The starting design is a 77-residue helical minibinder that rests its third and fourth helices against a nucleotidyltransferase domain-containing protein from a Limisphaerales bacterium.

The target sequence is: MKAAYEDLLQTATQRLVAEFQPEEIYLFGSHAWGTPGQDSDIDLMVIVPSSDERPIRRDQRAQRCLGRLLISADVLVRTRHEVNRVREVLGSLTHEVLHKGRKVYG

The starting binder sequence is: QTKAEITRELLAEVIEFFKNNPDLREKFIEFVKDMAAKGEIDPDNLLDIIEAFMDWLLDNGKDAVYAKMYKIMRRLQ

Modelled complex:
């Protein structure tokens, strides 16, 4: 099951790279620093240089990009500016992702 | 599911979320009042109001709260 999980993560990563041309992608949450259950969502943060889209629309587009991969995934797409705004804020999600997450692209 | 049914389910989940975070509830009310004063809210479209609030959360450094609310919205689609 670990090999099938990693293949699926690689596929998701490749789709997101094609769609967004990001600088980096991080895996976070239980799959990066916890003990994932069978129902745990895969949590991904996609970091792009900039965007003209509202955050909610980027995230929805990322979700559609993954389509029917048969896993539950939450994908958050953030610009470099948005990351830098909160990267040193203890308790922010971005701080936790950058310090405890697993970089899967970039 | 109809748009009205999705909207009612979203409202119920958001109310439950706010019960555990009263400071967030006050920020939401303040946000809605401000948008209404600017004429920027369609009071008949709760989904648009929630989405605008989520954009506001990210703009104000509340990215962890954004992520929790996004999971709620995703589950209802």

Every structure and every verdict here comes from computation, with no measured affinity behind it.

Helix 3 of the binder faces a largely basic patch. Its E51 and D55 form salt bridges with target R57 and R54 respectively, its M54 leans on target I56, and its L58 lies against target P55 and R78. On helix 4, binder D63 hydrogen-bonds to target L93 and T94, while binder Y66 and Y70 sit against target I56 and D59. Further along, binder K71 and R74 meet an acidic cluster made of target D41, D43 and D74. Each variant is built on the working design, meaning the best one so far, and is compared with it. Substitutions always refer to the binder.

L58F, on helix 3, is predicted to bind worse. Leucine touches target P55 and R78, and its backbone hydrogen-bonds to target R85. Phenylalanine keeps that packing and reaches target E82, but gives up the R85 bond. Some polar contacts appear elsewhere, while binder D63 loses its hold on target S92 and the L93 backbone. The larger ring may be nudging the start of helix 4 out of place, and leucine stays.

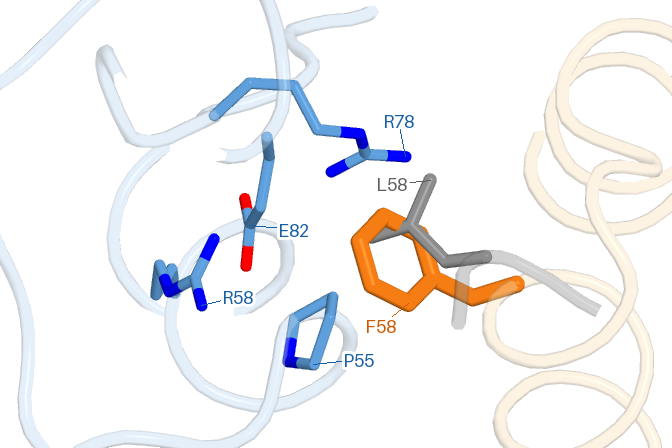
L58F beside target P55, R58, R78 and E82, with the old side chain in gray, the new one in orange and target residues in blue. Dashes in these pictures mark polar contacts in a single prediction; the text counts only contacts that most of the models share.

K3R leaves predicted affinity about where it was. The position is on helix 1, and neither lysine nor arginine makes lasting contact with the target. Trading one positive side chain for another away from the interface gives little reason for a change, and the substitution is not kept.

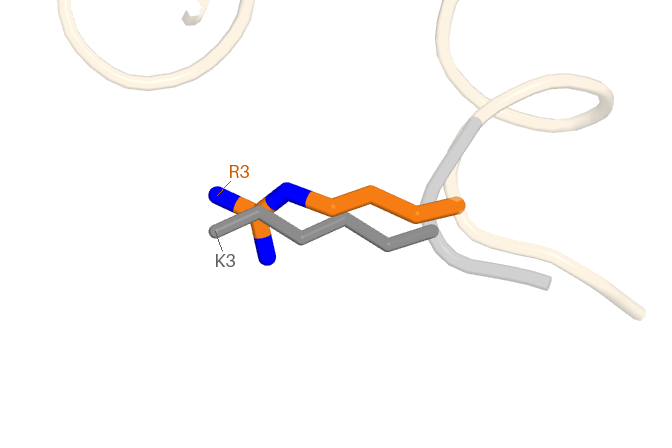
K3R, with no target residue near enough to draw.

With K71Y+R74I, predicted affinity falls sharply. In the working design, these helix 4 residues form salt bridges with the acidic cluster, K71 with target D43 and D74, and R74 with target D41 and D74. The variant cannot be placed reliably on the target, so it has no new contacts to interpret. Removing both positive charges opposite those carboxylates is a likely cause, though the cost cannot be assigned to either substitution alone.

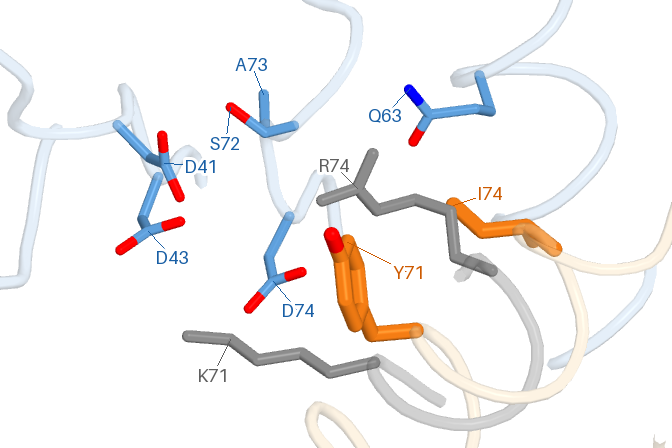
K71Y+R74I with target D41, D43, Q63, S72, A73 and D74.

For D59E, on helix 3, the predicted effect is neutral. The binder's aspartate only grazes target R85, and glutamate does the same. The extra methylene adds reach without producing a salt bridge, so the working design keeps aspartate.

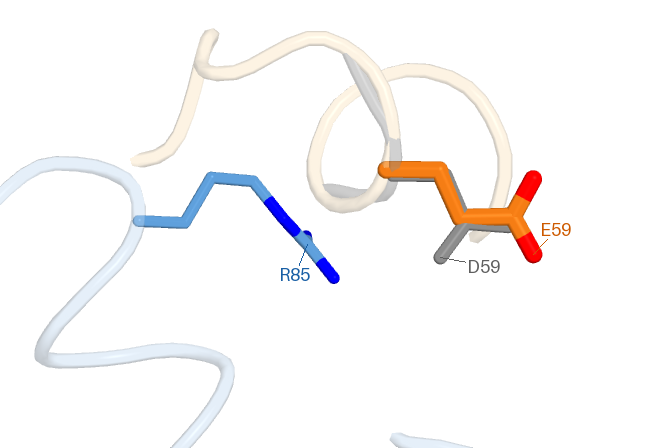
Binder D59E next to target R85.

D63Q makes a poorer predicted binder. Glutamine preserves the aspartate's hydrogen bonds to target L93 and T94 but no longer rests against target S92. Nearby, binder L58 loses contact with target R78 and R85, and binder Y66 loses its bond to the target I56 backbone. A short, charged carboxylate is a good partner for backbone amides near the start of a helix, so the longer, neutral side chain may make similar bonds in a less comfortable geometry.

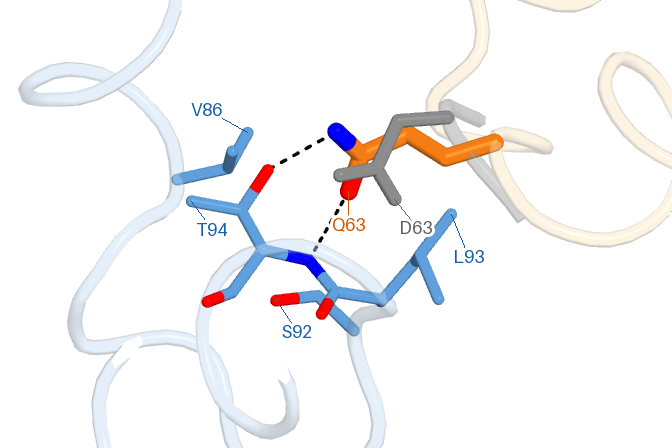
D63Q among target V86, S92, L93 and T94.

L58F+R74K is predicted to destabilize the complex. Phenylalanine again gains target E82 and loses the bond to R85, and binder D63 again lets go of part of its site. Lysine at binder position 74 keeps the salt bridge to target D74 but lacks the one arginine makes to target D41. Since L58F is already unfavorable by itself, this variant does not show whether lysine adds a penalty.

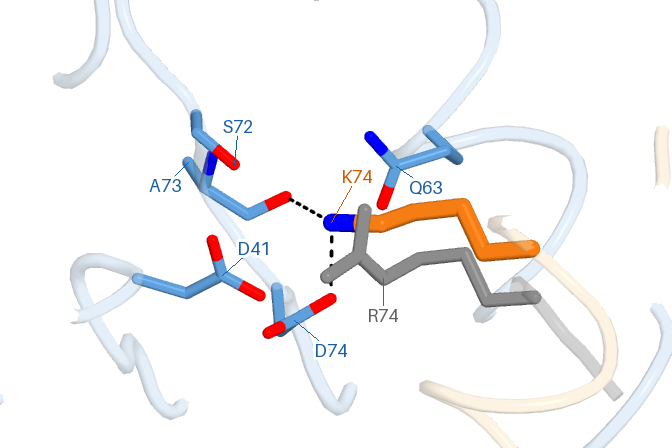
The R74K substitution with target D41, Q63, S72, A73 and D74.

D55F+Y70R has a strongly negative predicted effect. Binder D55 ordinarily pairs with target R54, and binder Y70 lies against target I56 and D59. With both replaced, no dependable binding arrangement emerges. Losing a salt bridge on helix 3 while swapping an aromatic ring for a flexible, charged chain on helix 4 could unsettle both helices, but either substitution might account for most of the loss.

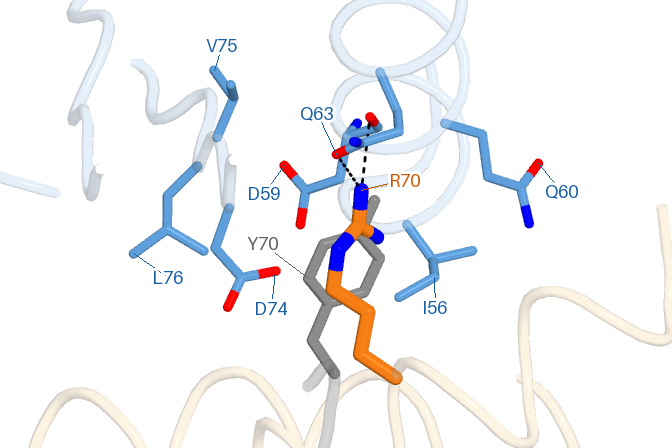
The Y70R substitution, with surrounding target residues including I56, D59, Q60 and Q63.

D55N+M73Y is predicted to bind better, and it becomes the working design. Asparagine gives up the salt bridge to target R54 but still touches that residue, adds contact with target P55 and I56, and hydrogen-bonds to the I56 backbone. On helix 4, M73 has no persistent partner, whereas tyrosine reaches target I56 and Q60. Binder Y70 meanwhile loses its contact with target I56. Fuller coverage of this target helix plausibly outweighs the lost charge pair, although the two substitutions arrive together and neither can be credited alone.

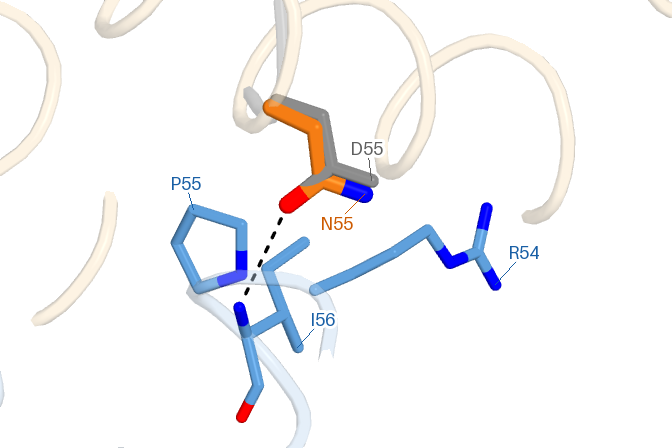
The D55N substitution beside target R54, P55 and I56.

D63S+K71D gives a far poorer predicted binder. In the working design, D63 bonds to target L93 and T94, and K71 pairs with target D41, D43 and D74. The variant has no trustworthy placement. Serine may be too short to maintain the hydrogen bonds, and aspartate would bring a negative charge up to an acidic surface. Both explanations are reasonable, and this pair does not separate them.

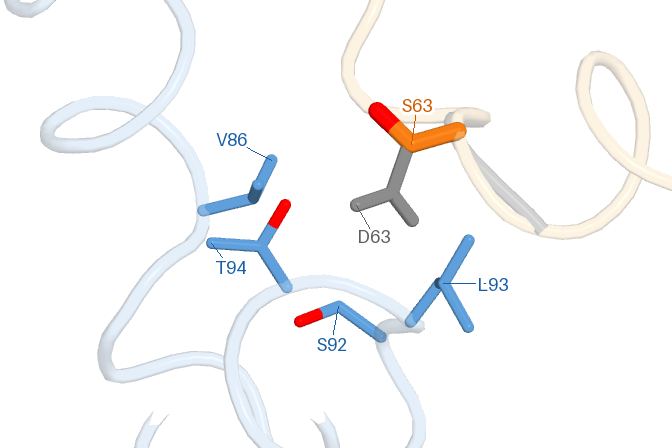
D63S, with the variant overlaid on the earlier design's pose, near target V86, S92, L93 and T94.

With L58I, predicted affinity rises, and the substitution joins D55N+M73Y in the working design. Isoleucine retains leucine's contacts with target P55 and R78 and the backbone bond to R85, and it also touches target E82. Neighboring binder D59 gains its own backbone bond to target R85, though it now sits near the like charge of E82. Phenylalanine also reaches E82, so that contact alone is not the explanation. More likely, the beta-branched shape fills the site without disturbing the bonds around it.

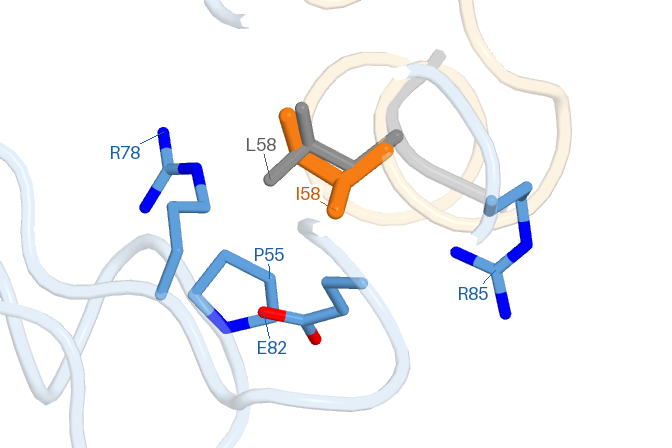
L58I against target P55, R78, E82 and R85.

The predicted effect of I58M is negative. Methionine still meets target P55 and R78 and keeps the backbone bond to R85, but it no longer touches target E82. Binder Y66 gains a bond to the target P55 backbone, and the close approach of binder D59 to target E82 disappears, yet these do not compensate. A flexible, unbranched chain probably fits this spot less snugly than isoleucine.

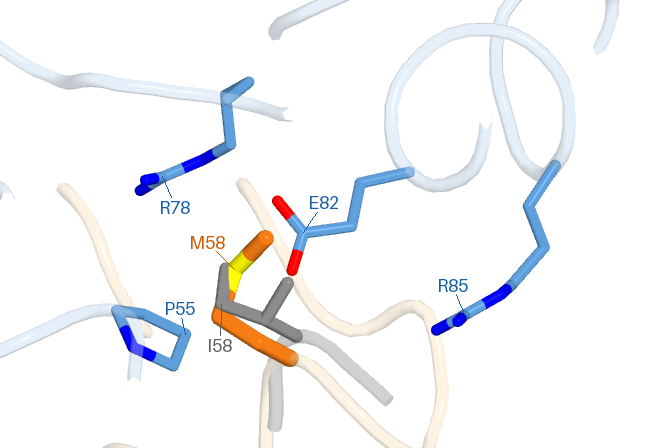
I58M with target P55, R78, E82 and R85.

M35E, on helix 2, is predicted to bind about as well as the working design. Methionine has no regular contact with the target, while glutamate forms a salt bridge with target R54. Binder D59 also loses its backbone bond to target R85. A peripheral charge pair often gains little over leaving both groups in water, which may be the case here. The substitution is not carried forward.

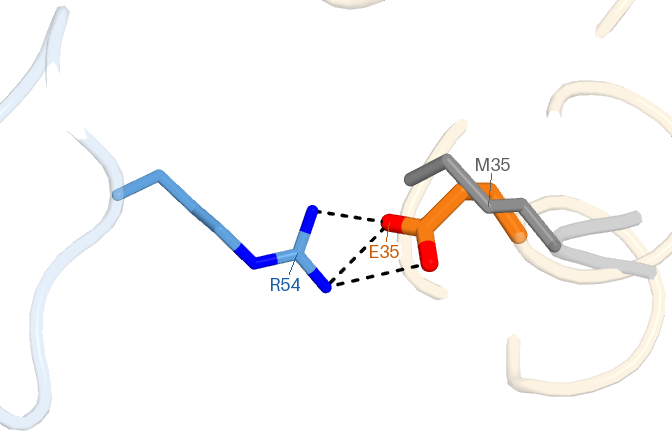
M35E beside target R54.

E40L makes little difference to predicted affinity. This loop glutamate only brushes target R54, and leucine finds no stable partner. The backbone bond from binder D59 to target R85 drops out again, suggesting that neither interaction contributes much. Glutamate stays.

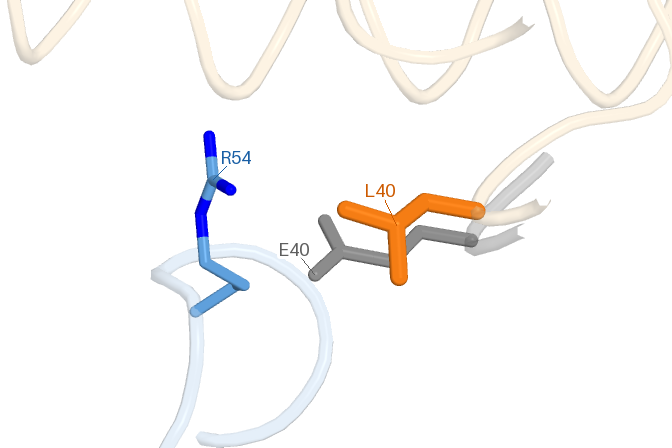
E40L and target R54.

K71R has an essentially neutral predicted effect. Lysine pairs with target D41, D43 and D74, whereas arginine pairs with D41 and D74, and binder R74 picks up a contact with target S92. The acidic cluster seems to accept either positive side chain without demanding an exact pattern of salt bridges. The working design retains lysine.

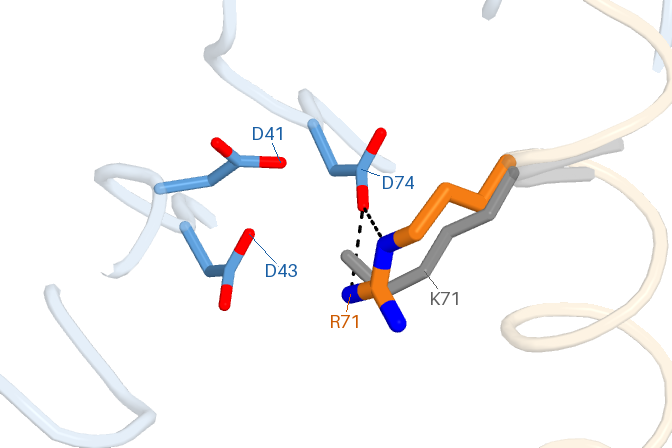
K71R facing target D41, D43 and D74.

I58A is predicted to destabilize the complex. Alanine keeps only the contact with target P55, losing R78, E82 and the backbone bond to R85. Binder D63 now forms a salt bridge with target R78 but leaves target S92 and the backbone of L93 and T94. A methyl group appears too small to fill the site, and the resulting rearrangement seems to extend into helix 4.

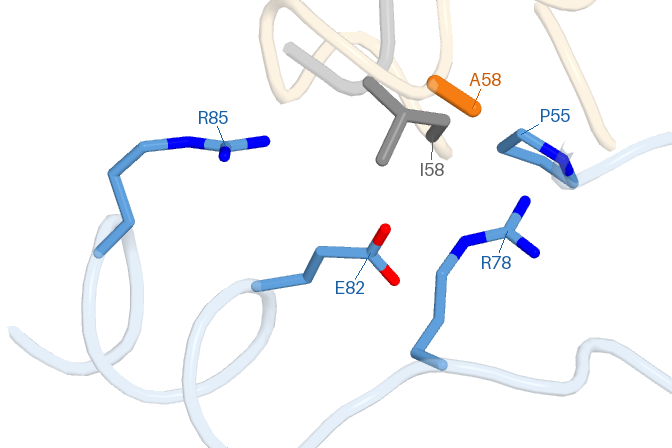
I58A near target P55, R78, E82 and R85.

With Y70F, predicted affinity holds roughly steady. Tyrosine rests on target D59 and hydrogen-bonds to its backbone. Phenylalanine cannot make that bond, but it stays against D59 and also touches target Q60, while binder Y66 loses contact with target I56. The hydroxyl therefore looks dispensable when the ring remains. With no clear gain, tyrosine is kept.

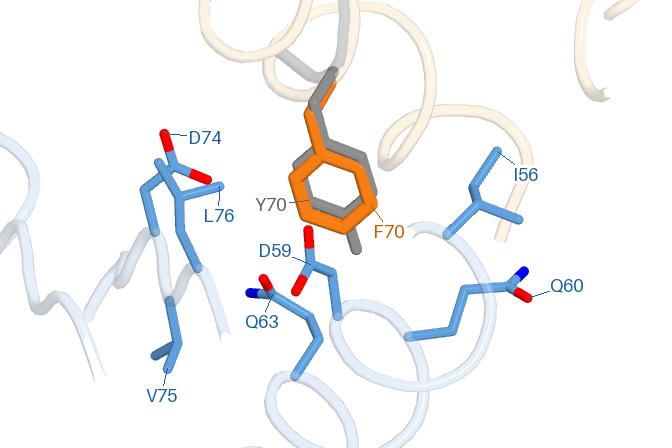
Y70F, with nearby target residues including I56, D59, Q60 and Q63.

I58V+Y66K is predicted to bind much worse. In the working design, Y66 nestles among target P55, I56, D59, L76 and R78 and hydrogen-bonds to that D59, while binder I58 shares P55 and R78 with it. The variant yields no credible bound structure. Lysine cannot reproduce a broad aromatic surface, and valine shortens the adjacent side chain, so together they probably hollow out the middle of the interface. Neither is tested alone.

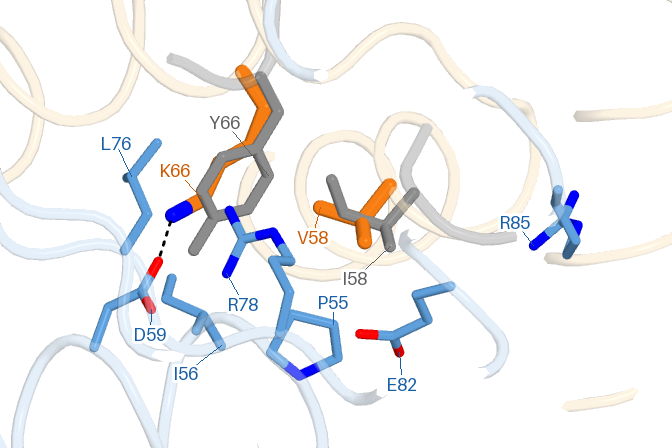
I58V+Y66K with target P55, I56, D59, L76, R78, E82 and R85.

E13A is neither a better nor a poorer predicted binder to any clear degree. Neither side chain at this helix 1 position engages the target. The backbone bond from binder D59 to target R85 is lost, for reasons the contacts do not explain, and the substitution is left out.

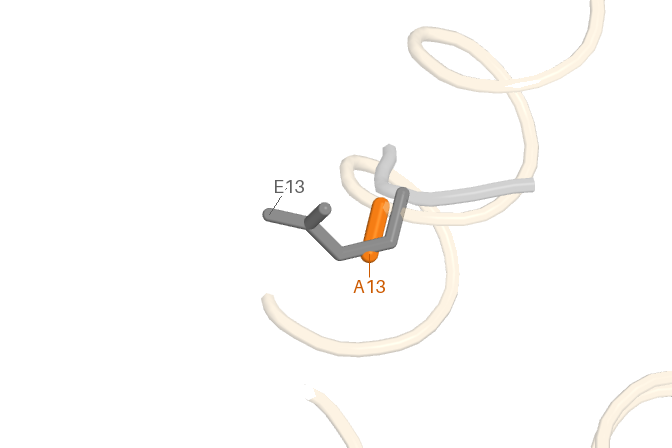
E13A, with no target residue close enough to show.

The best design overall is D55N+L58I+M73Y. It is predicted to bind far better than the starting design, and its interface is modelled with confidence.

Its sequence is: QTKAEITRELLAEVIEFFKNNPDLREKFIEFVKDMAAKGEIDPDNLLDIIEAFMNWLIDNGKDAVYAKMYKIYRRLQ

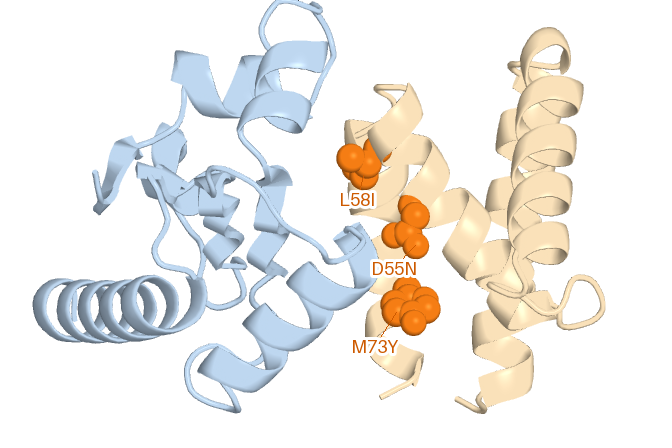
The whole final complex, with the target in pale blue, the binder in pale orange and the side chains of D55N+L58I+M73Y as orange spheres.

For this target, the predictions favor close packing around its P55 and I56, with polar anchors on either side. Binder M54, N55, Y66 and Y73 cover target I56, and binder E51 adds a salt bridge to target R57. Asparagine at binder position 55 and tyrosine at 73 are supported as a pair. Position 58 is sensitive to shape: isoleucine is preferred over leucine, methionine and alanine, and phenylalanine does worse than leucine. Position 70 accepts either tyrosine or phenylalanine. For the anchors, the predictions favor aspartate over glutamine at binder position 63, against target S92 through T94, and positive side chains at 71 and 74 opposite the target's acidic cluster, with lysine or arginine both acceptable at 71.

The predictions argue against removing or reversing those positive charges, and against replacing the rings at binder positions 66 and 70 with charged chains, although these warnings rest on double substitutions. The changes tried on helix 1 and around the rim of the interface bring no clear predicted gain, even when they add a salt bridge.